# Minibinder variants against UPF0179 protein ENL73_00675

The target is UPF0179 protein ENL73_00675 from a Candidatus Bathyarchaeota archaeon.

Target sequence: MFRGLNMGKITIIGRNQAKPGYIFLFNQPLTLCFKCKYYKVCMEGLEAGRLYIIKKVLKKSIEDCKIHFNGGKLVEVEEANVKACIHSKEAILEAIMDFHPIECKNILCKNYVKCVPLGLRNGDKCKIIELINKKVTCPLGFPLAFVRLQRLSFHTAQ

Starting binder: MKILFQEDDALQYEDEDGIYVVIRYEDENEFGGIFYQIYIYKKNPKTGEWELINVIIEPEPPQ

Predicted complex (target, then binder):
């Protein structure tokens, strides 16, 4: 058994996906998982609809997981920082903003997954931790910048 | 299966279950490694909106 440091959360990931730097979308627990003896380790502390990044792969394997038939690995994860397009006027390094997805319906646009990213919801409080590209071309004419956002774990006062 | 749109990193197709869009997004992990995320969307027939139904992560494409 290892001691989880106070820096990350522990969960169980399928053996084939347990790699440092791997990002995954956490879904709501399956019904059979609520009764699993690993439920607390596997599911608690993670929020459905958020992206997590694997920071460390631990040596412990879980062979009797009901959803990972080839076995699972214990991993340390953090909520992933999200790269997103935001309006250029909001793109100030270290500023805290309320995230609102760009109102775009063109799912085939090459920037769509950046404008309407996974892991963030309308109204999330986010800190701009990197200015990746100060100007992004938008066919609809939105003045956009491409940034890295860190969602703050406290809830917004909406 | 009927292909409705295809580019290098995006595919839109229709089958008997609905209309789908598959997008490959290149990403970089915090260790500098390149990996790909494949987003699969299905069009909701009631609302016409795209709903994400799956994400597949490919840690590194083969040469």
């Amino acid at each position: 058994m290892f001691r989880g440091l106070n820096m990350g959360k522990i969960t169980i990931i399928g053996r084939n996906q347990a790699k440092p730097g791997y990002i995954f979308l956490f879904n709501q627990p399956l019904t059979l998982c609520f009764k699993c003896k690993y439920y607390k380790v596997c599911m608690e502390g993670l929020e459905a609809g958020r992206l997590y990044i694997i920071k460390k792969v631990l040596k412990k394997s879980i062979e009797d997981c009901k959803i990972h038939f080839n076995g699972g690995k214990l991993v340390e994860v953090e909520e992933a920082n999200v790269k997103a397009c935001i309006h250029s006027k909001e793109a100030i390094l270290e500023a805290i903003m309320d995230f609102h997805p760009i109102e775009c319906k063109n799912i085939l646009c090459k920037n769509y997954v950046k404008c309407v990213p996974l892991g963030l919801r309308n109204g999330d409080k986010c800190k701009i931790i990197e200015l990746i590209n100060k100007k992004v071309t938008c066919p609809l004419g939105f003045p956009l910048a491409f940034v890295r956002l860190q969602r703050l774990s406290f809830h917004t006062a909406q | 299966m009927k292909i409705l749109f295809q580019e290098d990193d995006a595919l839109q197709y229709e089958d008997e279950d609905g209309i789908y869009v598959v997008i490959r997004y290149e990403d970089e992990n915090e260790f500098g490694g390149i990996f790909y995320q494949i987003y699969i969307y299905k069009k909701n027939p009631k609302t016409g909106e795209w709903e994400l139904i799956n994400v597949i992560i490919e840690p590194e494409p083969p040469q």

All structures and binding effects described here are computed, and none is measured.

## The target strand around I23

Round 1 makes P59H in the binder's fifth strand, and the design is predicted to bind better. The starting binder cannot be placed reliably on the target, whereas H59 now lies against target Y22 and I23 and hydrogen-bonds to the I23 backbone. Proline lacks a backbone NH and fits poorly in strands, so its removal may matter as much as the histidine itself. This variant becomes the incumbent.

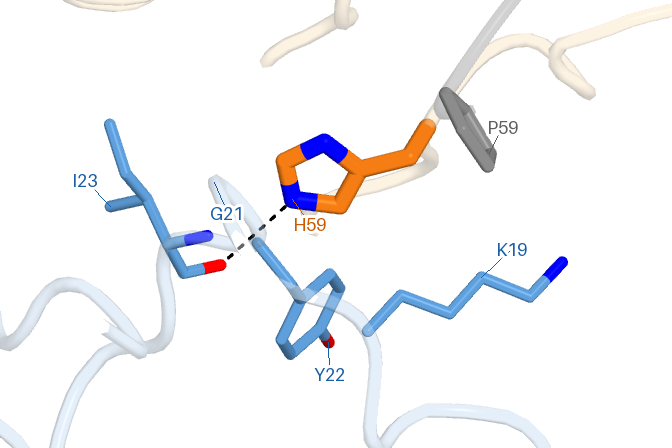
P59H beside target Y22 and I23, with the old side chain gray, the new one orange and target residues blue. Each close-up shows one of several predicted models, with close polar atoms joined by dashes; some don't hold up in repeat predictions, and the text doesn't count them.

## The target loop around L108

In round 2, the loop mutation D9Y is predicted to bind far better. The aspartate had no consistent partner, but the tyrosine rests on target L108 and K110 and hydrogen-bonds to the L108 backbone. Binder I23 also gains contact with target V113. A large ring with a polar tip probably suits this mix of aliphatic side chains and exposed backbone. D9Y is carried forward.

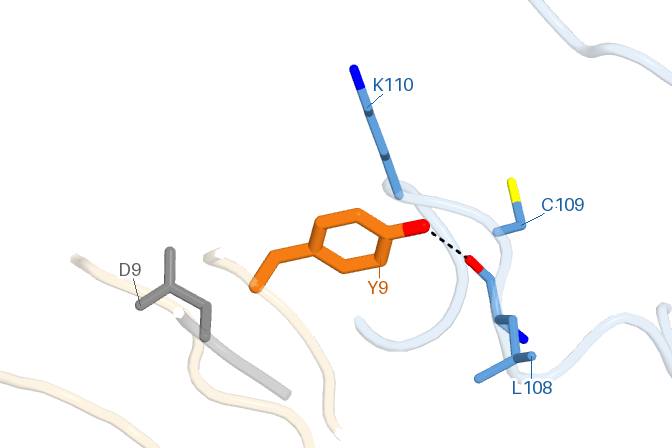
D9Y with target L108, C109 and K110.

## Around target G21, K55 and K83

Round 3 pairs F31M, in a loop, with W50M, in strand 5, and predicted binding is about the same. M31 keeps the phenylalanine's contacts with target P20 and G21 and adds K55, while M50 still meets target I107. Binder E30 trades target I53 and K55 for N81. Methionine seems an adequate nonpolar substitute at both sites, but neither mutation is kept.

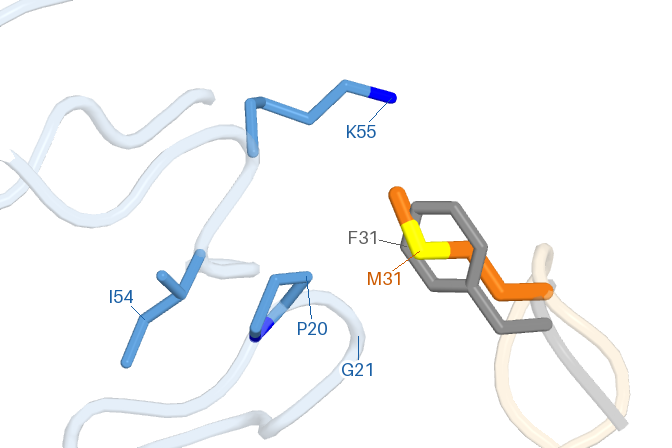
F31M with target P20, G21 and K55.

The loop mutation E30L, in round 4, is predicted to bind worse. Leucine still touches target I53 and adds G21, but the salt bridge to target K55 is gone. Binder N29 also loses its hydrogen bond and packing with G21. Extra nonpolar surface apparently cannot repay those losses, and E30 stays.

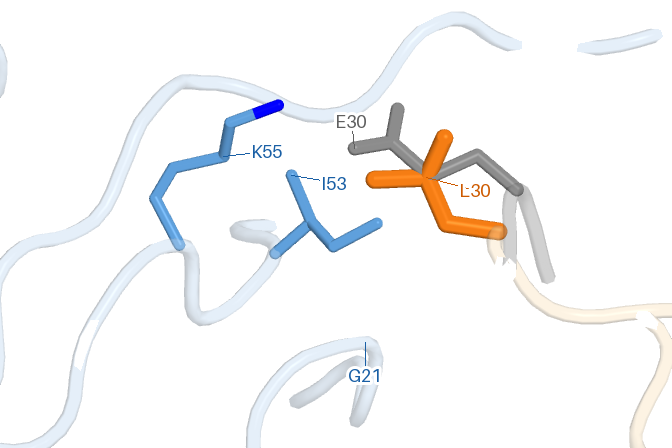
E30L with target G21, I53 and K55.

Round 5 combines D27F, in strand 3, with E30K, and the pair is predicted to bind far worse. F27 gives up the salt bridge to target K83 and finds no lasting replacement. K30 puts a positive charge beside target K55, where the glutamate was attracted, and binder N29 again leaves target G21. Spoiled charge pairing is the likely cause, though the two mutations cannot be weighed separately. Both are dropped.

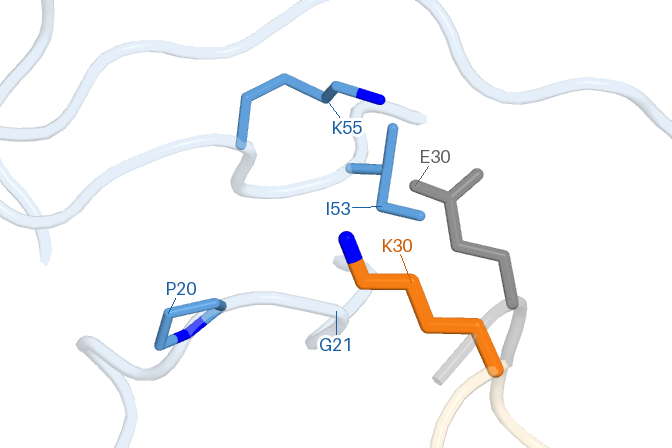
E30K with target G21, I53 and K55.

## The target helix at V113 and K114

With Y25T in strand 3, round 6 leaves predicted binding essentially unchanged. The tyrosine lay across target V113 and K114, while threonine only grazes V113. The ring therefore seems to contribute little overall despite its contacts. The incumbent stands.

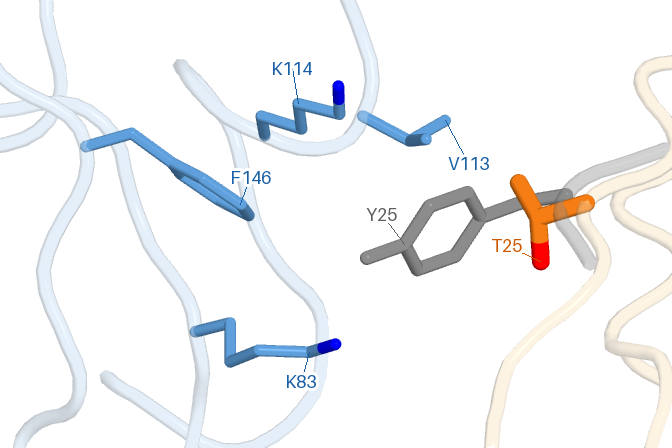
Y25T with target V113 and K114.

## The target's G21 and I107–L108 patches

Round 7 tries E30L together with W50F, and the design is predicted to bind worse. F50 contacts target I107 as the tryptophan did. L30 holds target I53 but forfeits the K55 salt bridge, and binder N29 no longer nestles against target G21. Since E30L is unfavorable alone, it could account for the result without any cost from W50F. Neither is retained.

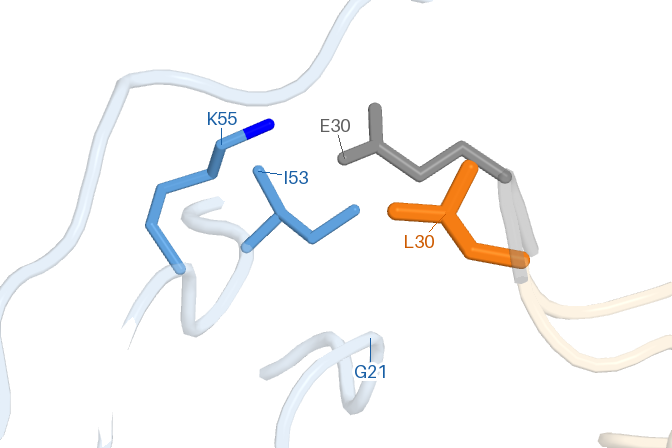
E30L beside target G21, I53 and K55.

Y9I and F31M come together in round 8, and predicted binding is worse. M31 preserves the contacts with target P20 and G21, but I9 loses the tyrosine's hold on target L108 and K110. Binder F5 and V21 also leave L108, and binder I23 shifts from target V113 to I107. New hydrogen bonds from binder E28 to target K83 and binder E30 to target N81 do not appear to compensate. F31M was tolerated in round 3, so suspicion falls on Y9I. The incumbent is unchanged.

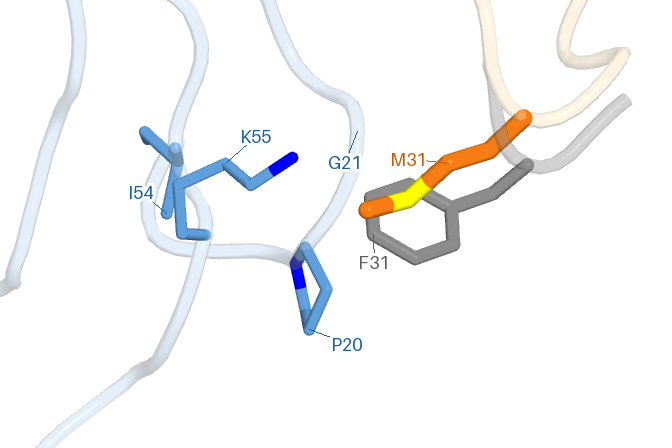
F31M beside target P20, G21 and K55.

Round 9 places V21Y in strand 3, giving a design predicted to bind far worse. Like the valine, the tyrosine contacts target I107 and L108, and it even adds a hydrogen bond to the I107 backbone, while binder F5 loses L108. These contacts hardly explain so large a drop, though the ring may crowd its neighbors. V21 stays.

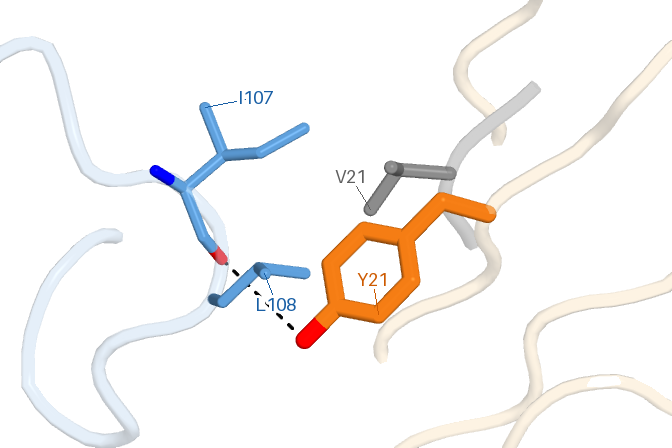
V21Y with target I107 and L108.

## Target K83 and the P20–F24 stretch

D27P, in round 10, is predicted to bind worse and is discarded. Proline only brushes target K83, where the aspartate formed a salt bridge. Further along, binder N29 loses its hold on target G21, and binder E30 slips off target I53. Beyond removing the charge, proline may distort the strand leading into this loop.

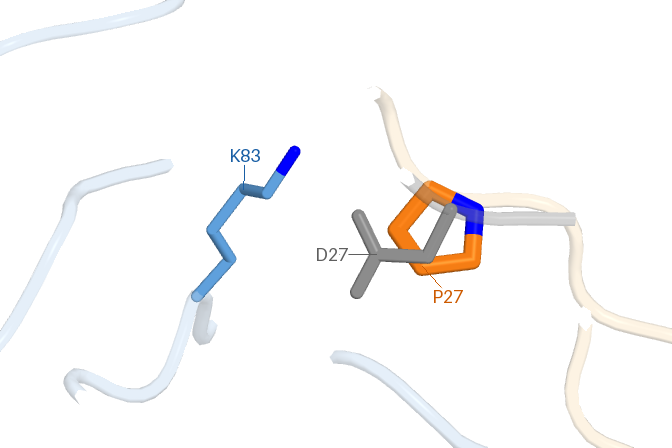
D27P with target K83.

Round 11 joins F31N to I57V, in strand 5, and the prediction is for worse binding. N31 hydrogen-bonds to the backbone of target P20 but gives up the ring's packing against P20 and G21. The shorter V57 only skims target Q17 and I23, whereas isoleucine sat against target I23 and F24. Both mutations shed nonpolar contact, so either could be responsible, and neither is kept.

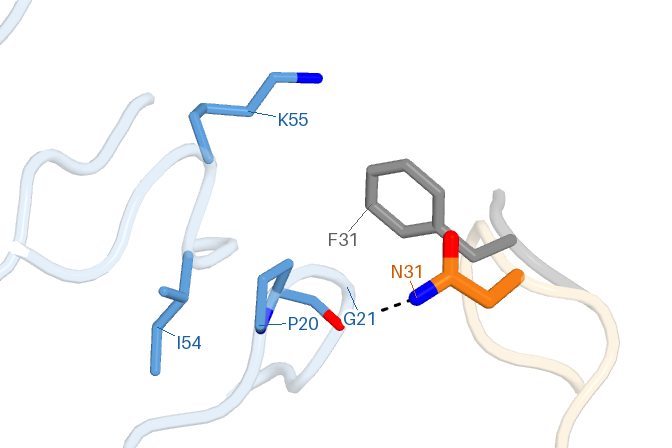
F31N with target P20 and G21.

## Binder side chains facing target L108

In round 12, Y9E is predicted to bind far worse. Glutamate makes none of the tyrosine's contacts with target L108 and K110. Binder F5 also loses L108, and binder I23 moves from target V113 to I107. Aspartate, isoleucine and glutamate all fail to engage from position 9, which suggests that the tyrosine's shape and hydrogen bond matter more than an acid near K110. Y9 remains.

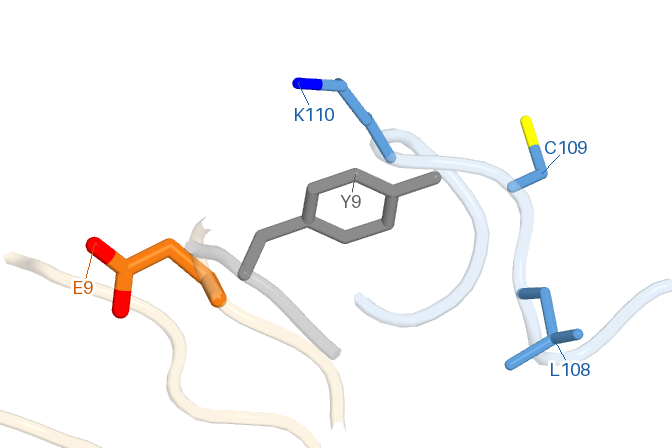
Y9E with target L108, C109 and K110.

Round 13 makes Q12Y in strand 2, and this variant is predicted to bind worse. Glutamine and tyrosine both lean on target L108, so the contacts offer no explanation. The incumbent keeps Q12.

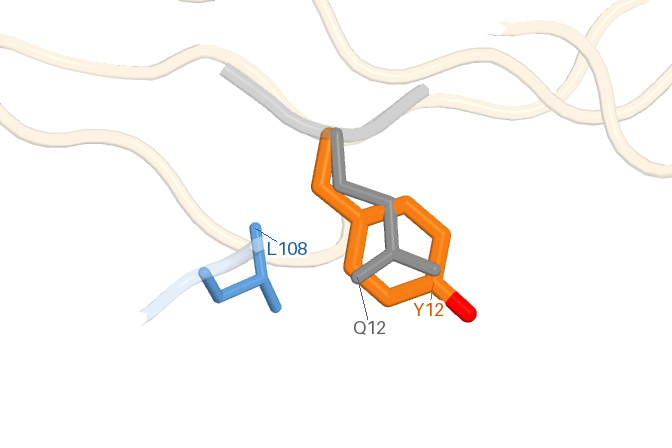
Q12Y with target L108.

## The target helix and nearby L118

Round 14 combines Y25D with Q37I, in strand 4, and the design is predicted to bind better. D25 keeps contact with target V113 and replaces the tyrosine's packing against target K114 with a salt bridge. Binder position 37 makes only glancing contact with target L118, before and after. Since threonine at 25 was neutral, the new charge pair is a plausible cause, but no variant separates it from Q37I. Both mutations enter the incumbent.

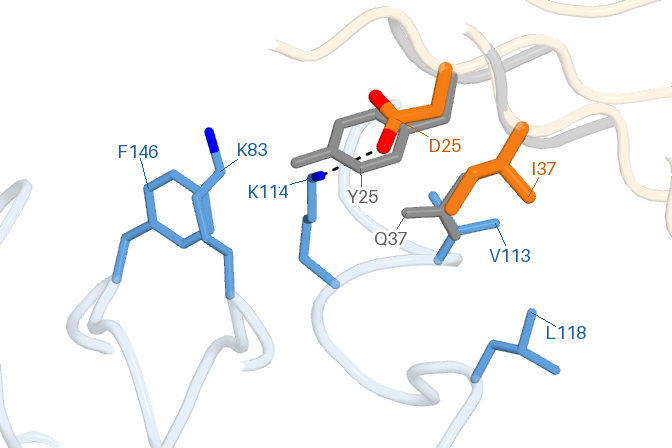
Y25D and Q37I with target V113, K114 and L118.

## Binder rings facing target P20–I23

F35Y in strand 4, tried in round 15, is predicted to bind about as well as the incumbent. Either ring sits against target I23, and the hydroxyl finds no new partner on the target. F35 stays.

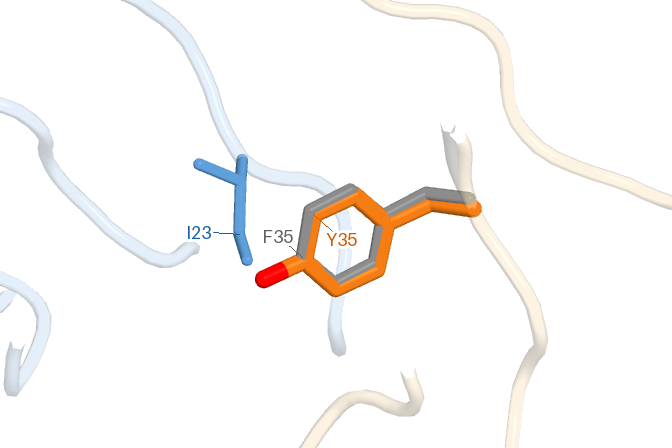
F35Y with target I23.

Round 16 makes F31Y, with no appreciable change in predicted binding. Tyrosine covers target P20 and G21 as phenylalanine does, consistent with a site that mainly asks for a sizeable packing surface. The mutation is not adopted.

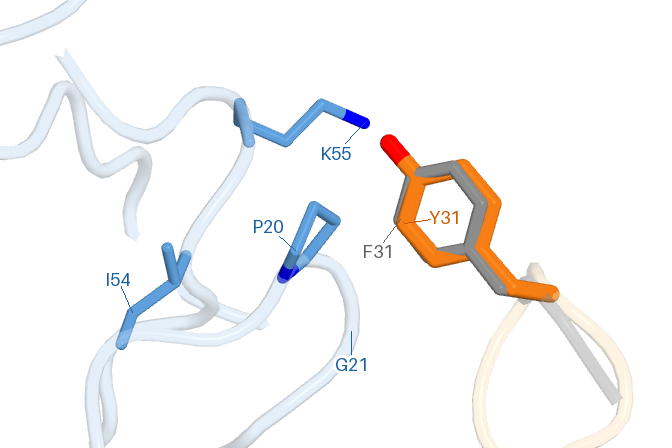
F31Y with target P20 and G21.

## The whole interface

The best design in the series carries D9Y, Y25D, Q37I and P59H. It is predicted to bind far better than the start, with a confidently modelled interface.

Final binder: MKILFQEDYALQYEDEDGIYVVIRDEDENEFGGIFYIIYIYKKNPKTGEWELINVIIEHEPPQ

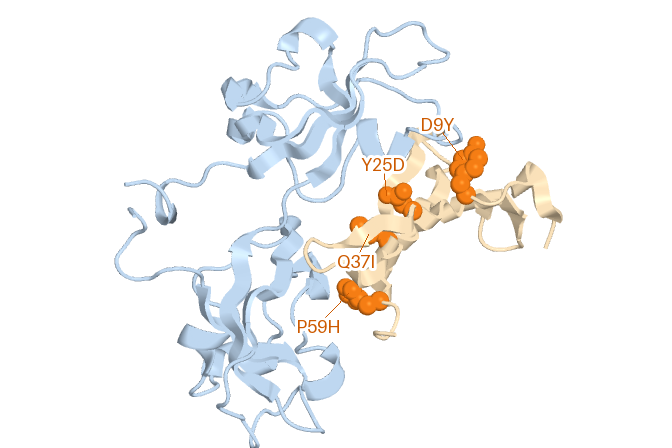
The final complex, with the target pale blue, the binder pale orange and side chains that differ from the start shown as orange spheres.

At the target's I107–K110 loop, the predictions favor tyrosine at binder position 9, supported by binder F5, Q12, a compact V21, Y41 and W50. Along the target's P20–F24 stretch, they favor histidine over proline at binder position 59, a backbone-binding N29, and largely nonpolar side chains at 31, 35 and 57. Tyrosine is tolerated at 31 or 35, as is the methionine pair at 31 and 50.

The target's lysines appear to call for well-placed acids: binder D27 for K83, E30 for K55 and probably D25 for K114, the last tested only alongside Q37I. Binder E49 also pairs with target K105, and binder I23, Y39 and V55 cover the patch formed by target V113, L118 and L25, although none of these binder positions is varied.

The predictions argue against removing the acids at binder positions 27 and 30, replacing Y9 with an acid or probably isoleucine, and putting tyrosine at 12 or especially 21. They also disfavor giving up nonpolar contact at 31 and 57 together.